Student: The target is a DUF6036 domain-containing protein from Microbacteriaceae: MPDDQAQLFTATEILELLAELGDRLASRHETIDAYVVGGAAIAVILDSRKSTEDVDALFSNLRLAIEVGEEIAAERGLPAHWLNSSIQSYIPSWAKTEDTEAKTMVLGGLTVRLASPRWLLAMKMAAGRLKDRRDIADLIRFLDLHSAEEIVDWTIEVHGEGSVILQDSRESLIWQAEEMLRLAWPEG

The starting binder is a nanobody: QVQLVESGGGLVQPGGSLRLSCVDSRSIFSNHDPNWYRQAPGKERELVAALLITGVIMYADSVKGRFTISRDNAKNTVYLQMRDLKPEDTAVYYCNLDNYKRPRNGPWGQGTQVTVSS

Predicted complex (target, then binder):
Amino acid sequence: MPDDQAQLFTATEILELLAELGDRLASRHETIDAYVVGGAAIAVILDSRKSTEDVDALFSNLRLAIEVGEEIAAERGLPAHWLNSSIQSYIPSWAKTEDTEAKTMVLGGLTVRLASPRWLLAMKMAAGRLKDRRDIADLIRFLDLHSAEEIVDWTIEVHGEGSVILQDSRESLIWQAEEMLRLAWPEG
Amino acid sequence: QVQLVESGGGLVQPGGSLRLSCVDSRSIFSNHDPNWYRQAPGKERELVAALLITGVIMYADSVKGRFTISRDNAKNTVYLQMRDLKPEDTAVYYCNLDNYKRPRNGPWGQGTQVTVSS
């Protein structure tokens, strides 16, 4: 076997791990807010048939979240990075408070906020990765969006004018959104 | 417009059971997550149970193992079965459908009062 470092988590496994994180935080009399993004949020909100390699989030206390996540990993034989904040450099920090559509639930010491489809779309549009095309099309269909201008206006609104994250010109973003709309709506 | 009617609340003793119902006059369907929220006096409204369109079910830690969310599509009804009720469960309970479209759909209804008192 090649060196297989891929661990895939289903939506149910993601929620179980987050609940365990919450239990451990409660035992320590600690609280953390987690704004969960990426494939974990997609698996839970949009399509439970999908799986993901990790749980990527913005945390109110990153050091403590990683510490407890590593404890869980050691006990369960998971990759140490199953819980991480790698998205931190790719989304605006205010997303965790400004995404008022995020589904929010308290799990012991953890308050989980699952990034809303509109915010997930804006994040993936800014990333511009070919691997995100299917997710973007799924989000466009889920949100019933048909206007490239609307998608781009929202993407710019989320990241802000002059964003170091969103460096594509408006014209480039329009072209990308039109391409994603054709993928989402092949008939028109 | 979507109209949700909550019912089934009442006064019960600690340890008792109630089943709340939420009827959607139109449909509880594919682009919506049925949620149950509650709000106790002087507290913020909190999500206690959600049945996501993916089939995933989420419960707040405070009610896990005691409350069960379910639906009956033939009756366009979502239920919250509450068992082993405690005084801290006293609140107005609201159902809500989350469709993730902008703006967030639906005003809150009147809710149904659950009072757990000996």

Where do they meet?

Tutor: All structures and outcomes here come from computation, not experiment. The binder's CDR2 and CDR3 loops cover a hydrophobic patch including target Val44, Ile45 and Phe142. Beside it, target Lys103 forms salt bridges with binder Asp33 and Asp98. Each mutant is compared with the baseline, the best binder so far.

Student: Binder Thr54 hydrogen-bonds to target Val44 and Ser48, and binder Arg104 to the target's Thr100 backbone. Does asparagine in place of Thr54, with lysine in place of Arg104, strengthen binding?

Tutor: No, predicted binding gets weaker. The mutant cannot be placed reliably, so its contacts offer no explanation.

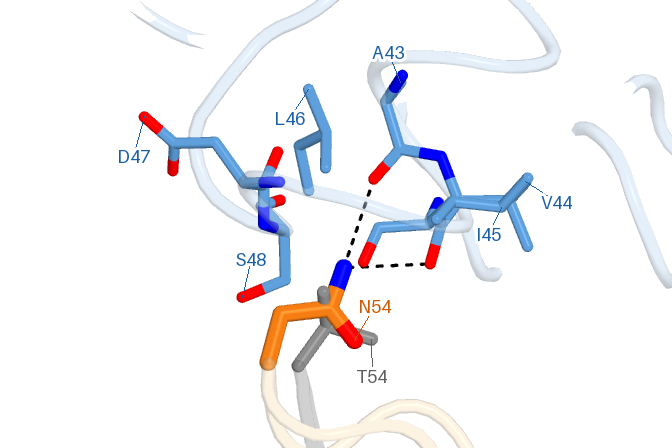
Asparagine (orange) in place of Thr54 (gray), with target residues Ala43 to Ser48 in blue. The close-ups each come from a single predicted structure, whose polar contacts are dashed; the text goes by what most predictions agree on, which may be fewer bonds.

Student: Binder Leu52 rests against target Val44 and Lys103. How would binding shift with isoleucine in place of Leu52 and glutamine in place of Arg104?

Tutor: It would likely weaken. The pose is uncertain, and either substitution could be responsible.

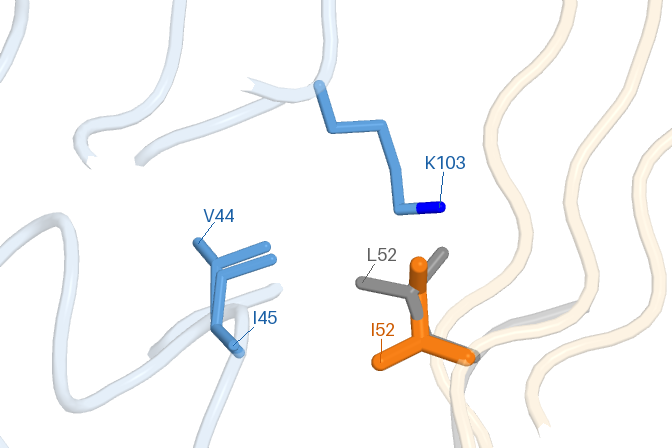
Isoleucine in place of Leu52, with target Val44, Ile45 and Lys103.

Student: Binder Thr54 also lies against target Ile45, Leu46 and Asp47. Does aspartate in place of Thr54 damage binding?

Tutor: It does; predicted binding suffers. The new contacts are unclear, but threonine may fit because it offers both a hydroxyl to donate a hydrogen bond and a methyl for packing.

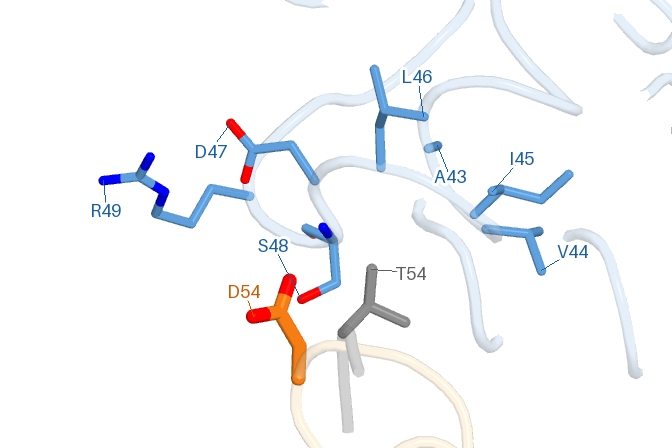
Aspartate in place of Thr54, overlaid on the baseline pose near target Val44 and Asp47.

Student: Binder Ala50 grazes target Lys103 and Met105, while binder Tyr100 covers target Ile45, Pro117 and Phe142. Do arginine in place of Ala50 and isoleucine in place of Tyr100 strengthen binding?

Tutor: No, computed binding weakens. Without a dependable pose, crowding by arginine and lost aromatic packing are only guesses.

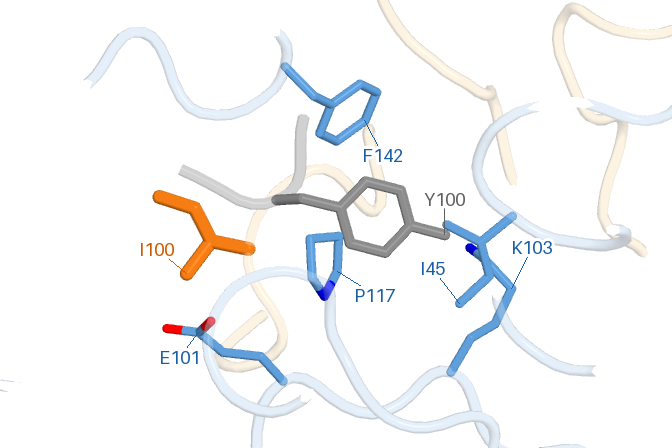
Isoleucine in place of Tyr100, overlaid on the baseline pose near target Ile45, Pro117 and Phe142.

Student: Binder Tyr59 brushes target Met105 and Leu107. How would binding shift with histidine in place of Tyr59, plus asparagine in place of the hydrogen-bonding Thr54?

Tutor: It would likely weaken. The geometry is unresolved, though losing threonine may again matter.

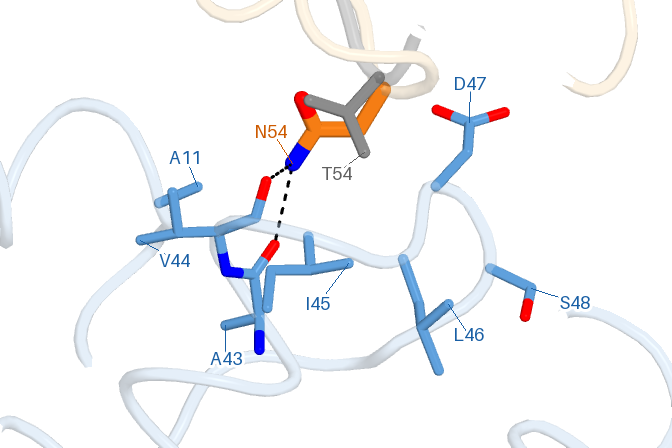
Asparagine in place of Thr54, with target Ala11 and Ala43 to Ser48.

Student: Binder Ile53 leans on target Phe142, and binder Val56 skims target Ala11, Leu15, Val44 and Ser48. Do leucine in place of Ile53 and isoleucine in place of Val56 damage binding?

Tutor: They don't; predicted binding improves, making this the baseline. Ile56 settles against target Ala11 and Ser48, while Leu53 only grazes target Phe142. Isoleucine's extra carbon may fill a gap, though neither substitution is tested alone.

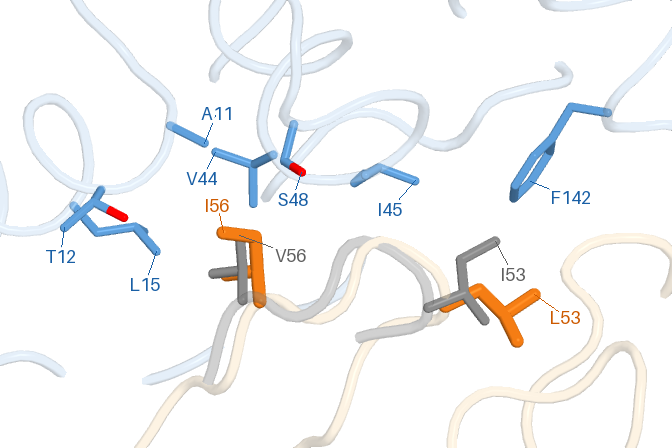
Isoleucine in place of Val56 and leucine in place of Ile53, with target Ala11, Ser48 and Phe142.

Student: Binder Pro103 just reaches target Glu101. Does leucine in place of Pro103, with valine in place of Leu52 beside target Val44, strengthen binding?

Tutor: No, predicted binding gets far weaker. No trustworthy pose emerges, but valine may be too short for the patch.

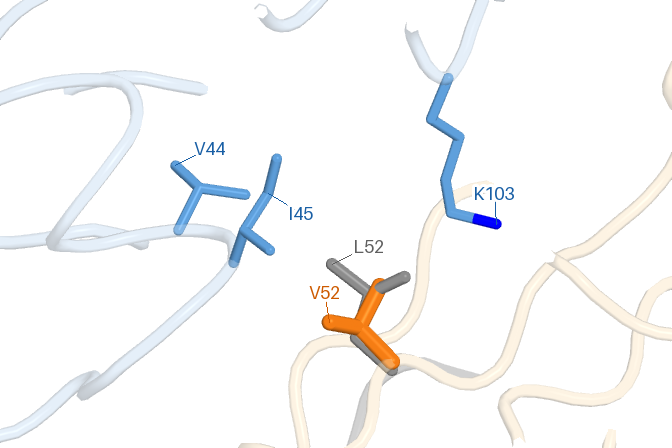
Valine in place of Leu52, overlaid on the baseline pose near target Val44, Ile45 and Lys103.

Student: Binder Arg102 also grazes target Glu101. How would binding shift with histidine in place of Arg102 and arginine in place of Thr54, against the target's backbone?

Tutor: It would likely weaken greatly. Arginine may be too bulky for threonine's niche, although its placement is uncertain.

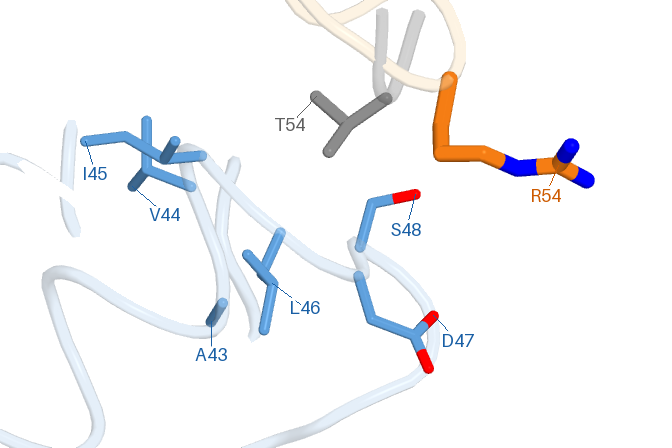
Arginine in place of Thr54, overlaid on the baseline pose near target Ala43 to Ser48.

Student: Binder Asp33 and Leu52 both contact target Lys103. Do tyrosine in place of Asp33 and isoleucine in place of Leu52 damage binding?

Tutor: They do; computed binding suffers badly. The new contacts are unknown, but neutral tyrosine cannot keep the salt bridge, which may contribute.

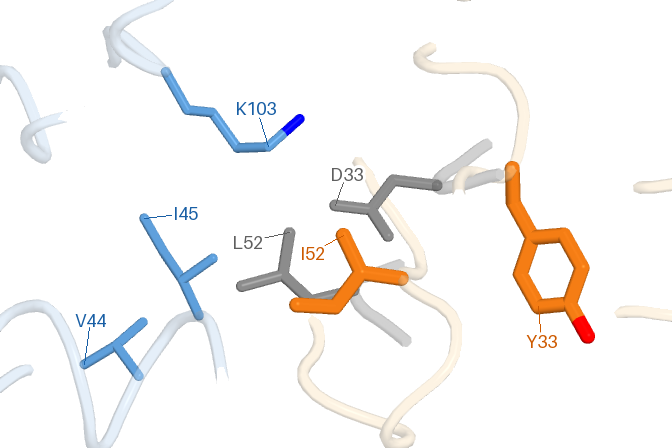
Isoleucine in place of Leu52 and tyrosine in place of Asp33, overlaid on the baseline pose near target Val44 and Lys103.

Student: Does alanine in place of Leu52, beside target Val44, strengthen binding when paired with arginine in place of Tyr59, beside target Met105?

Tutor: No, predicted binding falls sharply. Alanine might leave a hollow, but the model is too uncertain to show it.

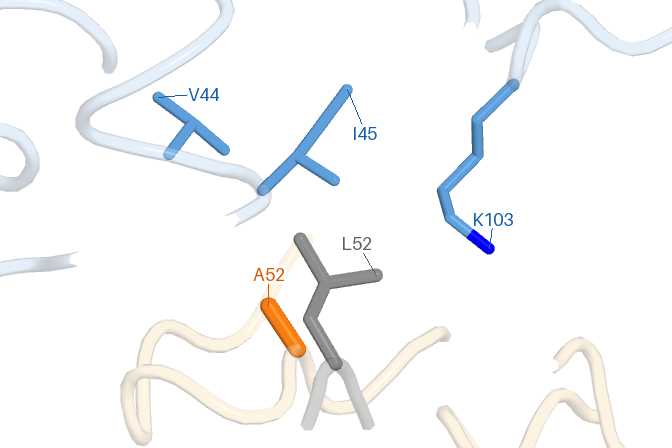
Alanine in place of Leu52, with target Val44, Ile45 and Lys103.

Student: Binder Asn35 hydrogen-bonds to target Lys103, alongside the salt bridge from binder Asp33. How would binding shift with glutamine in place of Asp33 and proline in place of Asn35?

Tutor: It would likely weaken a great deal. There is no reliable pose; the lysine may lose both partners, or proline may distort the binder.

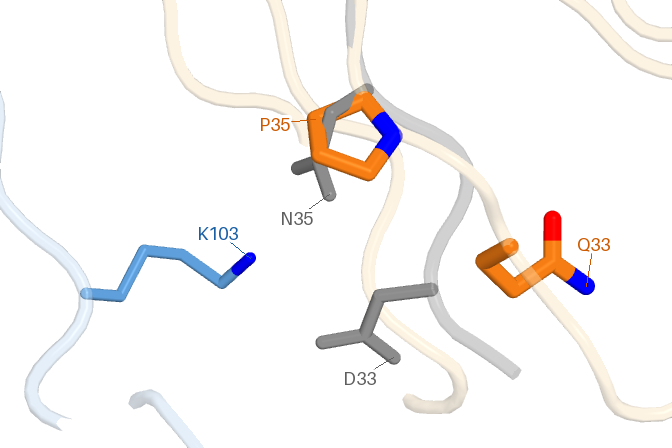
Proline in place of Asn35 and glutamine in place of Asp33, overlaid on the baseline pose near target Lys103.

Student: Binder Arg104 now brushes target Glu101, as binder Tyr59 does target Met105. Do isoleucine in place of Arg104 and phenylalanine in place of Tyr59 damage binding?

Tutor: They do; predicted binding suffers severely. The pose is doubtful, and such light original contacts don't explain the loss.

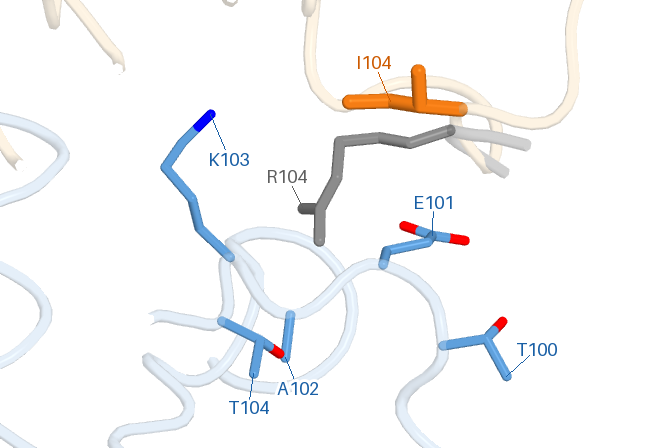
Isoleucine in place of Arg104, with target Thr100 to Thr104.

Student: Does phenylalanine in place of Leu52, against target Val44 and Lys103, strengthen binding alongside serine in place of the lightly touching Tyr59?

Tutor: Yes, predicted binding strengthens greatly, and this becomes the baseline. Phe52 keeps leucine's partners and adds target Ile45 and Leu114, while Ser59 stays peripheral. Binder Thr54 gains packing against target Ser48, and binder Arg102 forms a salt bridge with target Glu101, though near the target's like-charged Arg118. The ring plausibly fills the patch better, but serine could share the credit.

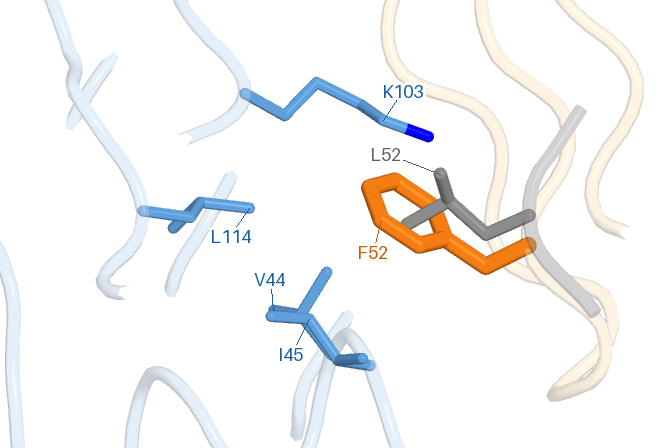
Phenylalanine in place of Leu52, with target Val44, Ile45, Lys103 and Leu114.

Student: Binder Pro34, in CDR1, has no lasting contact with the target. How would binding shift with serine in place of Pro34?

Tutor: It would probably strengthen, so serine joins the baseline. Ser34 makes no consistent contact either, and binder Asp98 loses its salt bridge to target Lys103. Contacts don't explain the gain; perhaps the backbone settles more easily without proline.

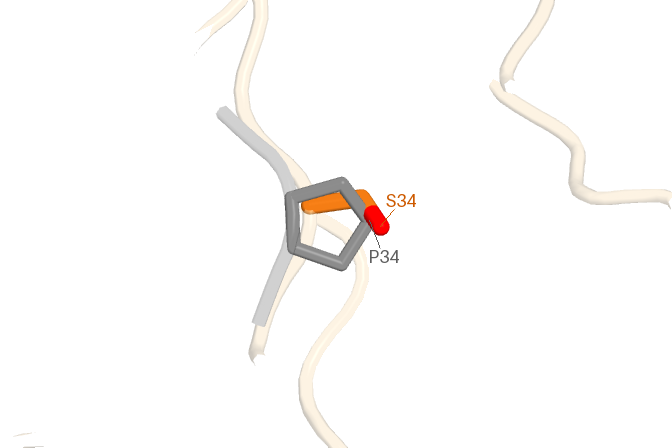
Serine in place of Pro34, with no target residue close enough to draw.

Student: Binder Tyr100 still covers target Ile45, Pro117 and Phe142, and binder Lys101 forms a salt bridge with target Asp144. Do proline in place of Tyr100 and arginine in place of Lys101 damage binding?

Tutor: They do; modelled binding suffers. Pro100 retains only target Phe142. Arg101 meets target Phe142 and Leu143 but lacks the salt bridge. Target Glu101 gains contact with binder Pro103 but loses its bonds to binder Arg104. Lost aromatic packing and a shifted loop are plausible causes.

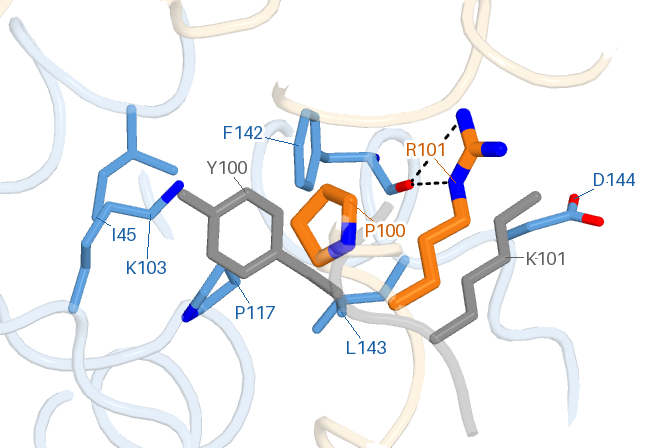
Proline in place of Tyr100 and arginine in place of Lys101, with target Ile45, Pro117, Phe142 and Asp144.

Student: Does arginine in place of Lys101, the partner of target Asp144, strengthen binding by itself?

Tutor: No, predicted binding stays about the same, and the baseline stands. Arg101 keeps the salt bridge and hydrogen-bonds to the target's Phe142 backbone, while binder Ala60 loses its packing against target Met105. Either positive side chain seems to serve, which points to proline as the previous mutant's problem.

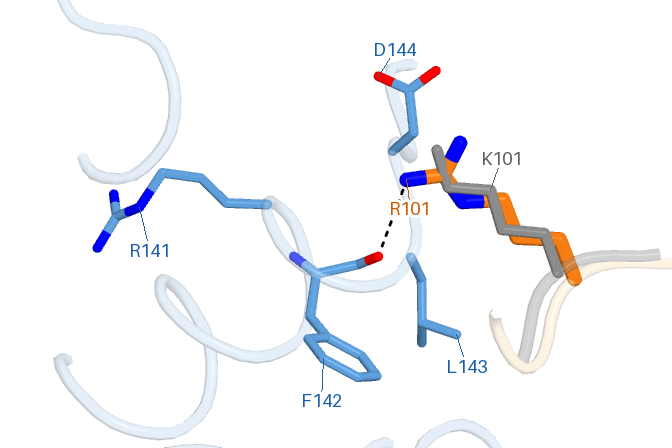
Arginine in place of Lys101, with target Arg141 to Asp144.

Student: Which design comes out best?

Tutor: The one carrying Ser34, Phe52, Leu53, Ile56 and Ser59, predicted with a confident interface to bind far better than the start: QVQLVESGGGLVQPGGSLRLSCVDSRSIFSNHDSNWYRQAPGKERELVAALFLTGIIMSADSVKGRFTISRDNAKNTVYLQMRDLKPEDTAVYYCNLDNYKRPRNGPWGQGTQVTVSS

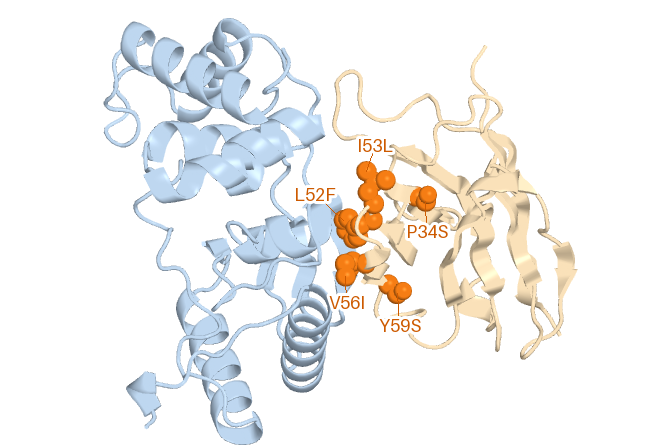
The final complex, with the target pale blue, the binder pale orange and the substituted side chains as orange spheres.

Student: What does this target want from a binder?

Tutor: The predictions favor fuller hydrophobic packing from CDR2: aromatic Phe52 against target Val44, Ile45 and Leu114, and Ile56 against target Ala11, though each arrives with a second substitution. They favor keeping the binder's small, hydrogen-bonding Thr54 and aromatic Tyr100, and having serine rather than proline at position 34.

Around that core, binder Asp33 and Asn35 supply polar partners for target Lys103, a positive side chain at binder position 101 meets target Asp144, and binder Arg102 and Arg104 meet target Glu101.

The clearest thing to avoid is aspartate at binder position 54. Paired substitutions also argue, less directly, against asparagine or arginine there, smaller or beta-branched residues at 52, and giving up Asp33, Tyr100 or Arg104.